# Side-chain swaps in a nanobody against an Imm33 domain protein

The nanobody covered a patch of strands on its target, an immunity protein Imm33 domain-containing protein from Bacillota. Hydrophobic side chains lay there among charged ones, many of them acidic, with loops and a helix alongside. Every structure and outcome here came from a prediction model, and none was measured in a lab.

Target sequence: MAATINSSYGACLVSKNIYNGKGKLKWCVREDSTRGVDNGWRFLSEIDSEEYLADSNNWCILAYESVIEIEPAVLAIYDMPVGTELTLMQEGKRKFFIDTNTGKEITLYK

Starting nanobody, numbered sequentially rather than by an antibody scheme: QVKLEESGGGSVQTGGSLRLTCAASGRSLFFYVIGWFRQAPGKEREFVSGISWRDGSTGYADSVKGRFTISRDNAKNTVDLQMNSLKPEDTAIYYCAAIRRVPSMDSLEPLTYWGQGTQVTVSS

Predicted starting complex, target first:
């Protein structure tokens, strides 16, 4: 993993459980940000507790491309606006996103 | 900025019930725990109940367990507190709060937002 964030897609925050392979990427949230390289995306794993996420040492900063290598599905959501809250679902081989608040499936073009 | 607006307060007799609603607006609540605090005259504000916006996990103060139930409606951006078997010691101003527990990259973002409060009065 590169220490320097040099990315055409920008940088994002990722749960260490995702980075270390201990949990699957499940939630995707795009926040407003005042830092120039930070694209606002936050990725959380299925196993993350509130206590785990409250500790800043349990997050890492990654290039967005690195998250795509871990979970290719996130390529499709890159351009979604600040305020987006998604849950990654899987039925068999099919992966898809739902709006976390409404439960409605999101239509995406790949 | 999150804005919180409480409703549902009022007066009831001992043993009665009330339902409080907290309506949130302004921005995503995903990283927030939404909760209720109360303050009786001459006392410090105390925790009553909270619910995680992300996964719905709940917490309750010992003094209200079994009598109060917190719930959320993510689509409506609301949190409700159902208060049953009310006692005179439940008399207080009830405040909704949104508490961010996850670190923020934006240092100007407040960690806690408060509503204006709603009065609950339980008579003997």
């Amino acid at each position: 993993m590169a220490a320097t964030i040099n990315s055409s897609y920008g940088a994002c925050l990722v749960s260490k459980n995702i980075y270390n392979g201990k949990g699957k990427l499940k939630w995707c949230v795009r926040e407003d940000s005042t830092r120039g390289v930070d694209n606002g995306w936050r990725f959380l794993s299925e196993i993350d507790s509130e206590e785990y996420l409250a500790d800043s040492n349990n997050w890492c900063i990654l290039a967005y491309e690195s998250v795509i290598e871990i979970e290719p599905a996130v390529l499709a959501i890159y351009d979604m606006p600040v305020g987006t809250e998604l849950t990654l679902m899987q039925e068999g081989k099919r992966k898809f996103f739902i709006d976390t608040n409404t439960g409605k499936e999101i239509t995406l073009y790949k | 900025q999150v804005k919180l607006e409480e409703s549902g307060g009022g007066s009831v007799q001992t043993g009665g019930s009330l339902r409080l609603t907290c309506a949130a607006s302004g921005r995503s609540l995903f990283f927030y725990v939404i909760g209720w605090f109360r303050q009786a005259p001459g006392k410090e504000r105390e925790f009553v109940s909270g619910i995680s916006w992300r996964d719905g996990s709940t917490g309750y103060a010992d003094s209200v367990k079994g009598r109060f139930t917190i719930s959320r409606d993510n689509a409506k951006n609301t949190v409700d507190l159902q208060m049953n078997s009310l006692k005179p010691e439940d008399t207080a101003i009830y405040y909704c709060a949104a508490i961010r527990r996850v670190p923020s990259m934006d240092s100007l973002e407040p960690l806690t937002y408060w509503g204006q409060g709603t009065q609950v009065t339980v008579s003997s």

At the start, the binder's F30 and F31 in CDR1 covered target W27, V29, L44 and W59. CDR2 met target E50 on the helix, while CDR3 reached target E31, L13 and R35. A script chose the swaps and made each candidate from the best design so far, the incumbent. Swaps always name binder residues.

## R100K

Binder R100, in CDR3, formed a salt bridge with target E31. Judged against the incumbent, the R100K candidate's predicted hold on the target was looser.

Lysine kept that bridge, although the one between binder R54 and target E50 disappeared. Positive charge alone seemed insufficient at position 100, where arginine's longer reach and broader hydrogen-bonding group may have mattered.

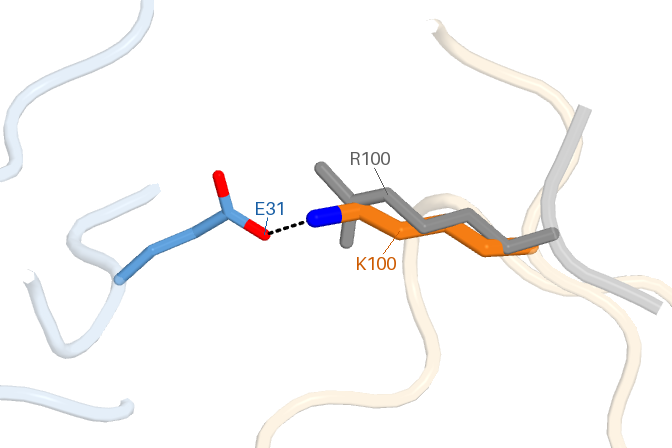
R100K beside target E31, with the old side chain gray, the new one orange and the target blue. Throughout, dashed lines are the polar contacts of just the one model drawn; the discussion ignores those that don't recur across predictions.

## R54Y/P103M

In CDR2, R54 lay against target W27, hydrogen-bonded to the D48 backbone and paired with E50. In CDR3, P103 rested on target A54 and S56. The R54Y/P103M candidate was predicted to be a weaker binder than the incumbent.

Tyrosine traded the salt bridge for contact with target L44 and L53, and methionine reached target L13, S56 and W59. Binder R27 gained a salt bridge to target D32, while framework N74 lost its hydrogen bond to target N101. The added hydrophobic contact apparently did not cover the losses, though neither swap could be blamed alone.

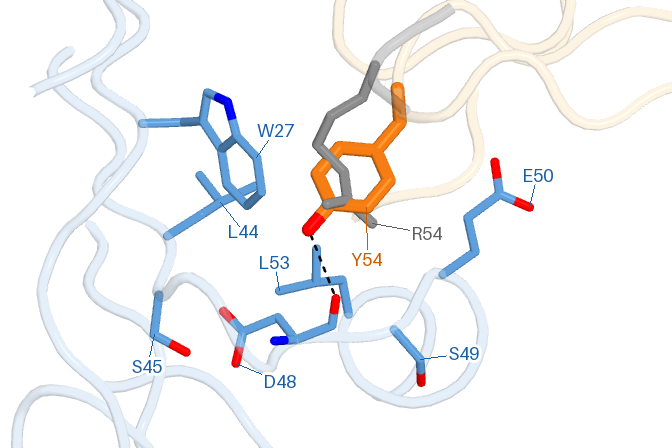
R54Y among target W27, L44, D48, E50 and L53.

## L29R/P103S

L29, in CDR1, only grazed target E85, while binder P103 met target A54 and S56. For L29R/P103S, the computed affinity declined.

Arginine formed no salt bridge with target E85. Serine stayed against target S56 and made a backbone hydrogen bond with target L53. Elsewhere, binder N74 and M105 lost contacts with target N101 and R35, respectively. Removing proline may have loosened CDR3, but its effect was not isolated.

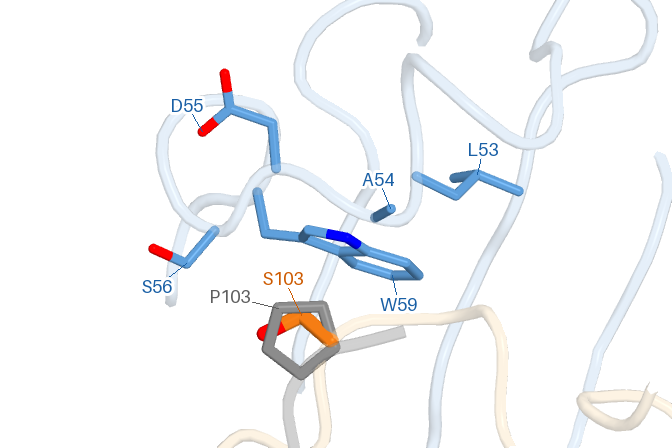
P103S near target L53, A54, S56 and W59.

## R54F

This swap replaced the CDR2 arginine that engaged target W27, D48 and E50. Per the model, R54F probably left recognition of the target intact, and the incumbent stayed.

Phenylalanine gave up the polar bonds and settled against target W27, L44, E50 and L53. Binder R101 also came against target E50, while binder N74 lost its hydrogen bond. Nonpolar packing seemed to roughly repay what the arginine had supplied.

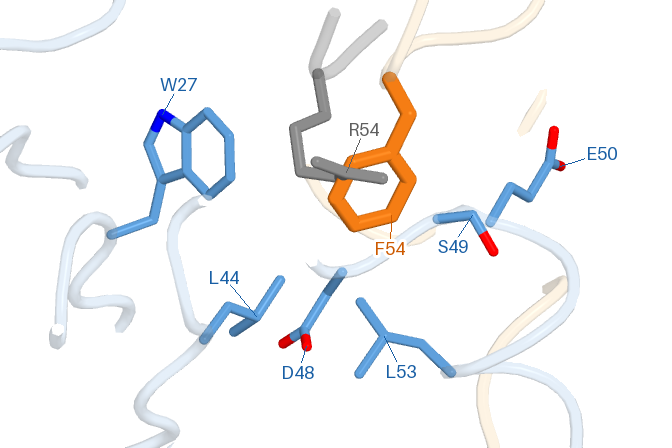
R54F with target W27, L44, E50 and L53.

## M105F/L108Q

In CDR3, M105 leaned on target L13 and R35, whereas binder L108 had no lasting contact. Carrying M105F/L108Q, the binder was predicted to bind better, and it became the incumbent.

Phenylalanine fitted against target L13, R42 and W59, with a backbone hydrogen bond to R35. Glutamine only brushed target T34. Binder D106 gained a hydrogen bond to the T34 backbone, and binder R101 took over from R54 in the salt bridge to target E50. A ring plausibly suited the leucine, tryptophan and flat arginine group around it, though either swap could have contributed.

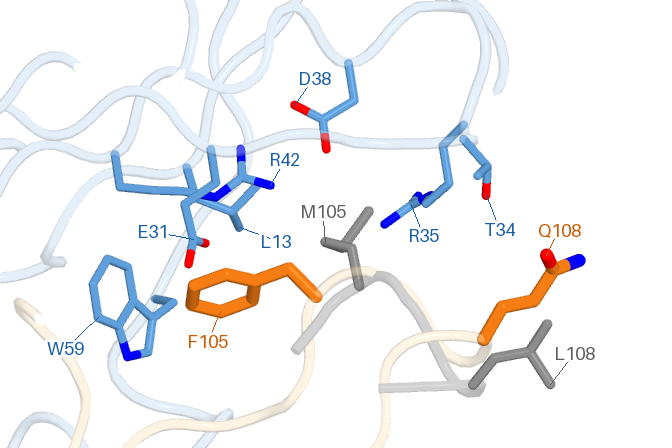
M105F/L108Q with target L13, T34, R35, R42 and W59.

## F30K/R100H

Binder F30 covered target W27, V29, L44 and E85, and binder R100 paired with target E31. Computationally, the F30K/R100H candidate bound very unfavorably compared with the incumbent.

The model could not place it reliably, so no new contacts could be read. Putting a charge on a largely hydrophobic patch and removing a salt-bridging arginine were both plausible causes.

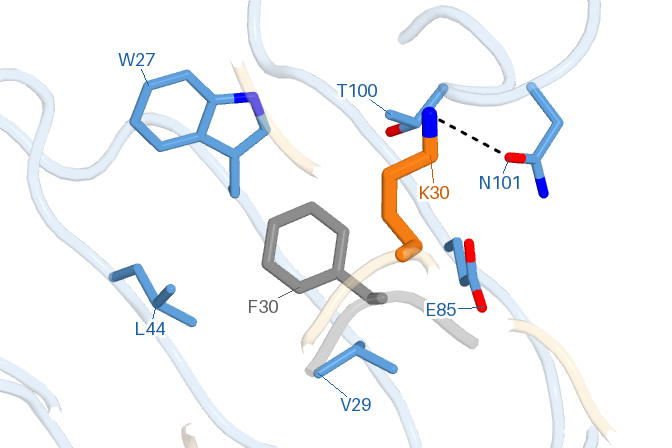
F30K with target W27, V29, L44 and E85.

## F31G/F105N/D106T

Binder F31 touched target V29, E31, R42, L44 and W59. In CDR3, F105 met target L13, R42 and W59, and binder D106 hydrogen-bonded to target T34. Against the incumbent, the modelled hold of F31G/F105N/D106T was far looser.

No dependable binding arrangement emerged. Losing both rings probably stripped away much of the packing around target R42 and W59, although the swaps' separate effects were unknown.

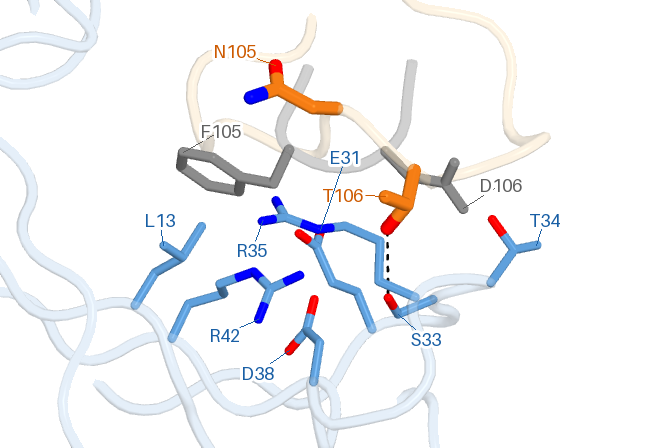
F105N/D106T near target L13, T34, R35 and R42.

## R100P/P103R

Binder R100 supplied the bridge to target E31, and binder P103 now touched target A54, S56 and W59. R100P/P103R was predicted to be a much weaker binder than the incumbent.

Proline at 100 made no stable contact, and arginine at 103 kept only target A54 and S56. Binder F31 came away from target W59, and binder D106 lost its hydrogen bonds to target T34. Beyond the missing salt bridge, relocating a proline may have distorted CDR3.

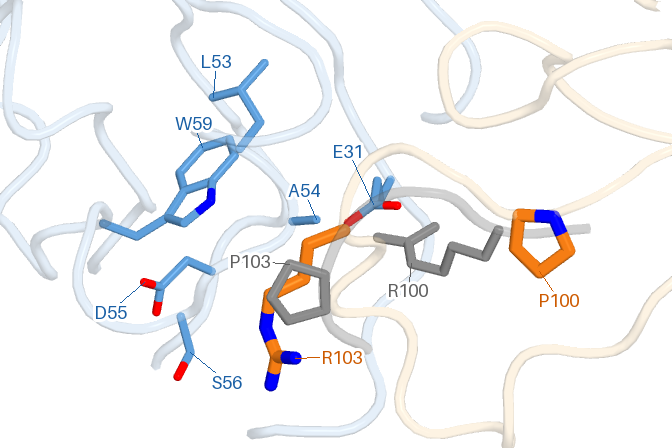
R100P/P103R with target E31, A54, S56 and W59.

## R100A/V102T/F105H

Within CDR3, R100 paired with target E31, V102 rested on target L53 and W59, and F105 lay against target L13, R42 and W59. For R100A/V102T/F105H, the predicted affinity declined sharply.

The binder shifted. Alanine held no contact and histidine only skimmed the surface, although threonine met target V29 and R42 and hydrogen-bonded to E31. That bond apparently could not make up for the lost salt bridge and ring packing.

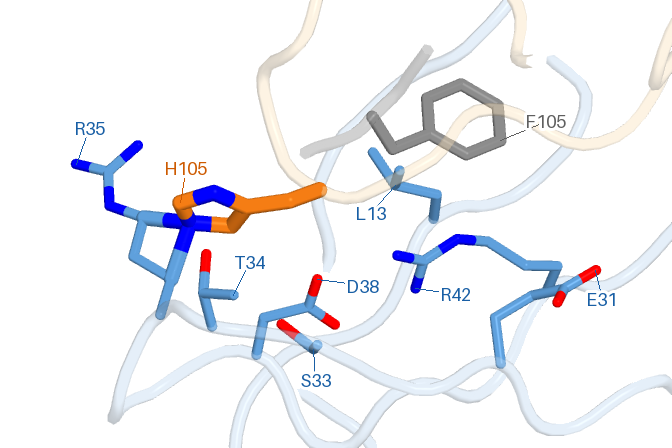
F105H near target L13, R35, D38 and R42.

## L29F

L29, in CDR1, still made only glancing contact with target E85. Per the model, L29F probably enhanced recognition of the target, and it was carried forward.

Phenylalanine touched that glutamate just as lightly, so its own contacts did not explain the gain. Neighboring binder S28 newly met target G83, suggesting an indirect effect on how CDR1 sat.

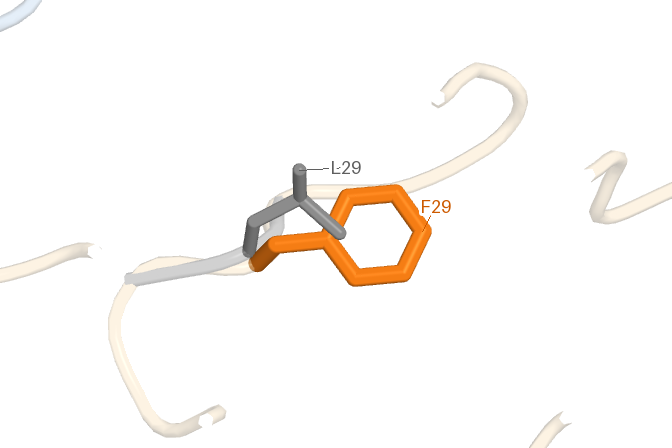
L29F, with no target residue close enough to be drawn.

## R100H

This candidate changed only the CDR3 arginine paired with target E31. Carrying R100H, the binder was expected to bind far worse than the incumbent.

Histidine made no persistent contact, and binder S28 left target G83, although binder R54 regained its bridge to target E50. Being shorter and mostly uncharged at neutral pH, histidine probably could not pair with target E31. This swap sufficed for a large predicted loss, so F30K need not have caused the earlier one.

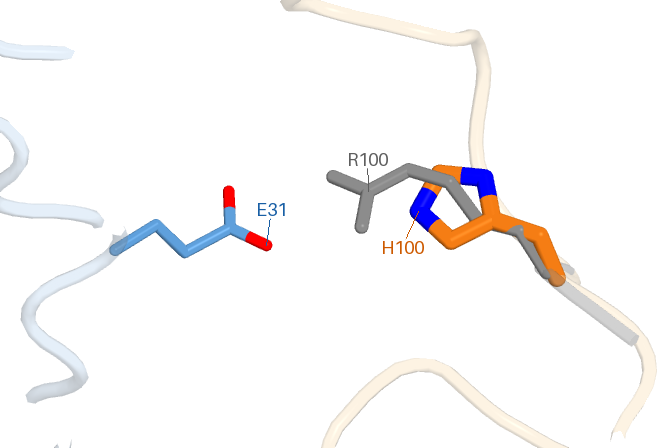
R100H beside target E31.

## S28A/F30L/R100N

Binder S28 touched target G83 and hydrogen-bonded to E85, binder F30 covered the patch around target W27, and binder R100 bridged to target E31. Computationally, S28A/F30L/R100N bound much less favorably than the incumbent.

Its position on the target was too uncertain to interpret. Losing R100 might have been enough, which left the cost of the CDR1 swaps unresolved.

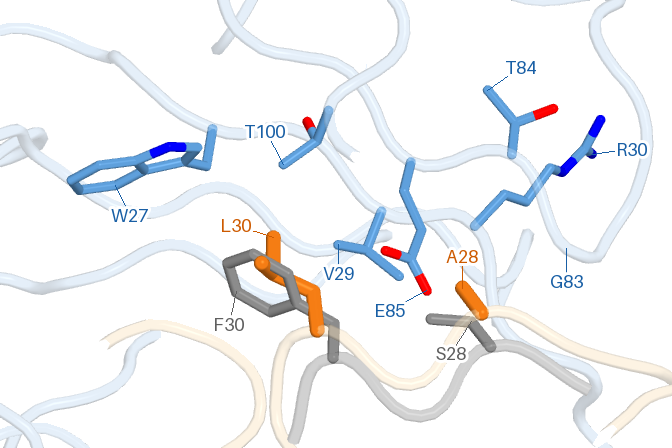
S28A/F30L with target W27, V29, G83 and E85.

## F29E/F31R/F105I

Binder F29 grazed target E85, while binder F31 and F105 both pressed against target R42 and W59 and nearby residues. Judged against the incumbent, the predicted hold of F29E/F31R/F105I was far looser.

The model found no convincing placement. Besides removing aromatic packing, the swaps may have brought like charges together, with glutamate near target E85 and arginine near target R42.

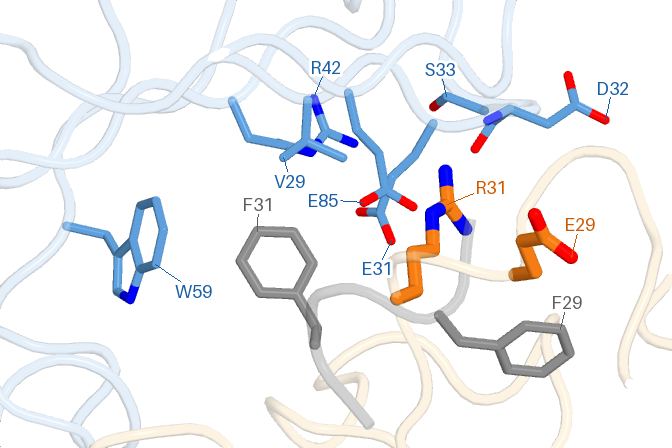
F29E/F31R laid onto the earlier design's pose, with target V29, E31, R42, W59 and E85.

## F105W

Binder F105 sat against target L13, R42 and W59 and made a backbone hydrogen bond to R35. The F105W candidate was no different from the incumbent in predicted binding, so phenylalanine stayed.

Tryptophan reproduced those contacts. The site seemed to accept a larger ring without rewarding it.

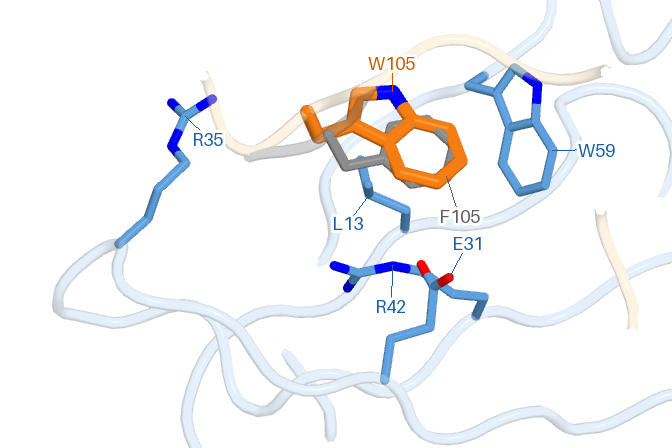
F105W among target L13, R35, R42 and W59.

## V33R/R101Q/D106T

V33, in CDR1, brushed target E50. In CDR3, R101 formed a salt bridge with that same glutamate, and D106 hydrogen-bonded to target T34. For V33R/R101Q/D106T, the modelled affinity improved, and all three swaps entered the incumbent.

The binder settled into a different pose. Its R33 had no consistent contact, its Q101 lay against target E50, and its T106 hydrogen-bonded to target D32. Binder R27 switched its salt bridge from target E31 to E85, and binder S28 moved to target N101. Replacing aspartate with neutral threonine may have eased the approach to acidic D32, but no swap was tested alone.

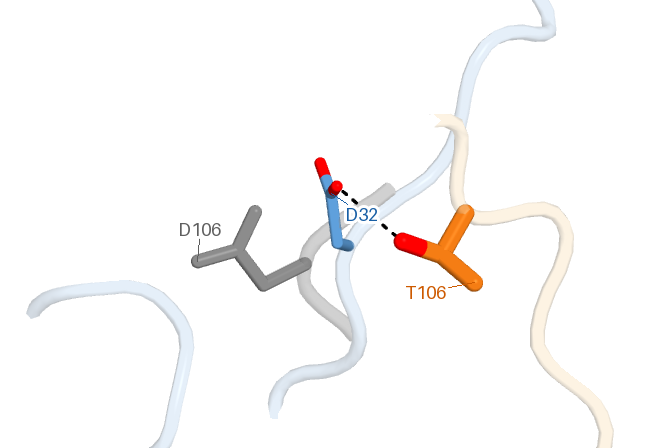
D106T beside target D32, with the old binder laid onto the new pose.

## R27G/R54L/T106N

In the new pose, R27 in CDR1 paired with target E85, binder R54 engaged target W27, L44, D48 and E50, and binder T106 bonded to target D32. Per the model, R27G/R54L/T106N probably impaired recognition of the target.

The pose moved again. Glycine held no contact, leucine kept only packing against target W27 and E50, and asparagine made hydrogen bonds with target T34 and D38. Giving up salt bridges on this acidic surface was a plausible cost, although R54F had earlier suggested that position 54 could manage without one.

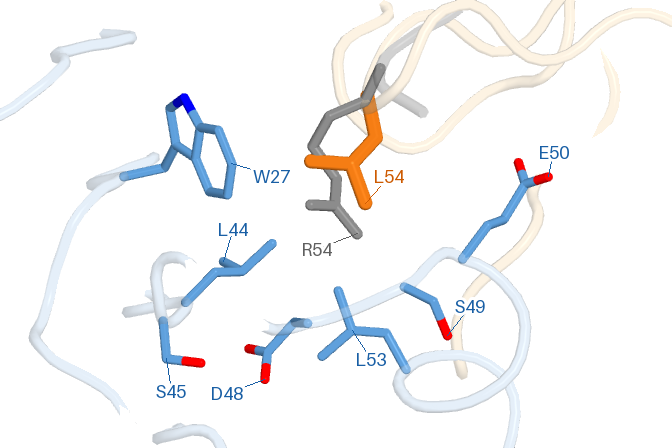
R54L with target W27, L44, D48 and E50.

## Q108L

Binder Q108 lightly touched target D32, and this swap restored the starting leucine. Carrying Q108L, the binder was predicted to bind worse than the incumbent.

Leucine found no steady partner. Binder F105 lost its backbone hydrogen bond with target D32, and binder S104 and R54 lost packing against target E31 and E50, respectively. Glutamine therefore seemed to help indirectly, perhaps by supporting the shape of CDR3 beside a polar target loop.

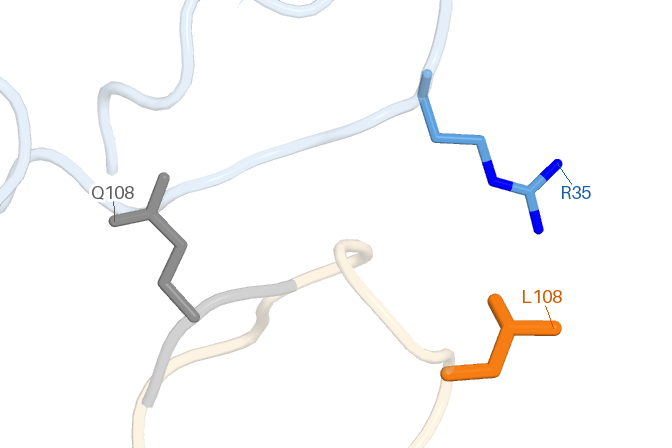
Q108L with target R35, the old binder laid onto the new pose.

## F105L

Since the change in pose, binder F105 had lain along target S33 and R35, with backbone hydrogen bonds to target D32 and T34. Computationally, the F105L candidate bound unfavorably compared with the incumbent.

Leucine only skimmed target R35 and S56, the backbone bonds disappeared, and CDR2 lost packing against target E50. The broad ring had probably helped seat the binder's backbone against the target loop.

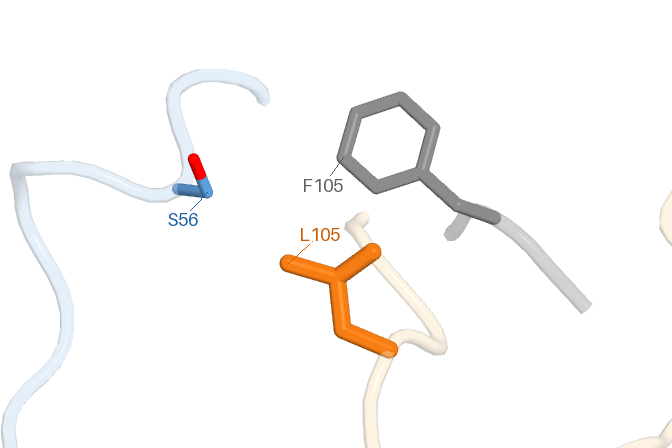
F105L with target S56, the old binder laid onto the new pose.

## L29F/V33R/R101Q/M105F/D106T/L108Q

The best design overall carried these six swaps. It was predicted to bind far better than the starting nanobody, and its interface was modelled with confidence.

Final sequence: QVKLEESGGGSVQTGGSLRLTCAASGRSFFFYRIGWFRQAPGKEREFVSGISWRDGSTGYADSVKGRFTISRDNAKNTVDLQMNSLKPEDTAIYYCAAIRQVPSFTSQEPLTYWGQGTQVTVSS

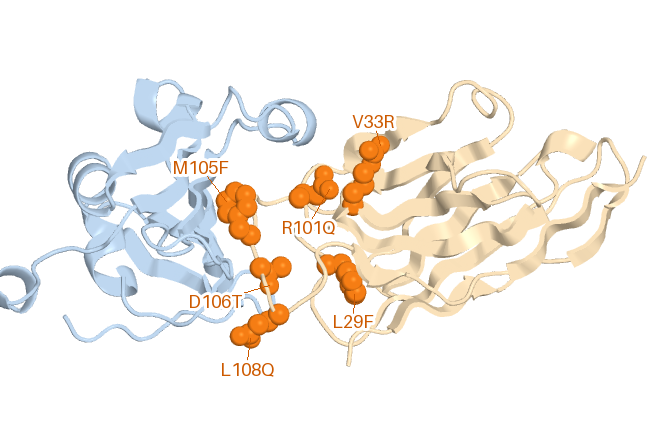
The whole final complex, with the target pale blue, the binder pale orange and side chains that differ from the start as orange spheres.

The predictions most clearly favored arginine at binder position 100, which ended up bridging target E31 and E85. Lysine fell short, and histidine fell far short. They also favored a large hydrophobic ring at 105, where tryptophan matched phenylalanine in the earlier pose and leucine did worse in the final one. Binder F30 and F31 covered the region around target W27, and every candidate that replaced either fared far worse, though always with other swaps present.

Around these anchors, the favored design placed binder V102 against target V29, E31 and R42, and binder P103 against target L13 and W59. Neutral polar S104 and T106 on the binder hydrogen-bonded to the target's acidic E31 and D32, and binder R27 paired with target E85. Position 54 accepted arginine or phenylalanine in the starting pose, while binder F29 and Q108 were each preferred to leucine despite little direct contact.

Overall, the predictions favored aromatic cover for the target's hydrophobic strands, with arginines and neutral hydrogen-bond donors facing its acids. They argued against replacing R100, exchanging the contacting phenylalanines for small or charged residues, and returning position 108 to leucine. Less certainly, they also argued against replacing P103.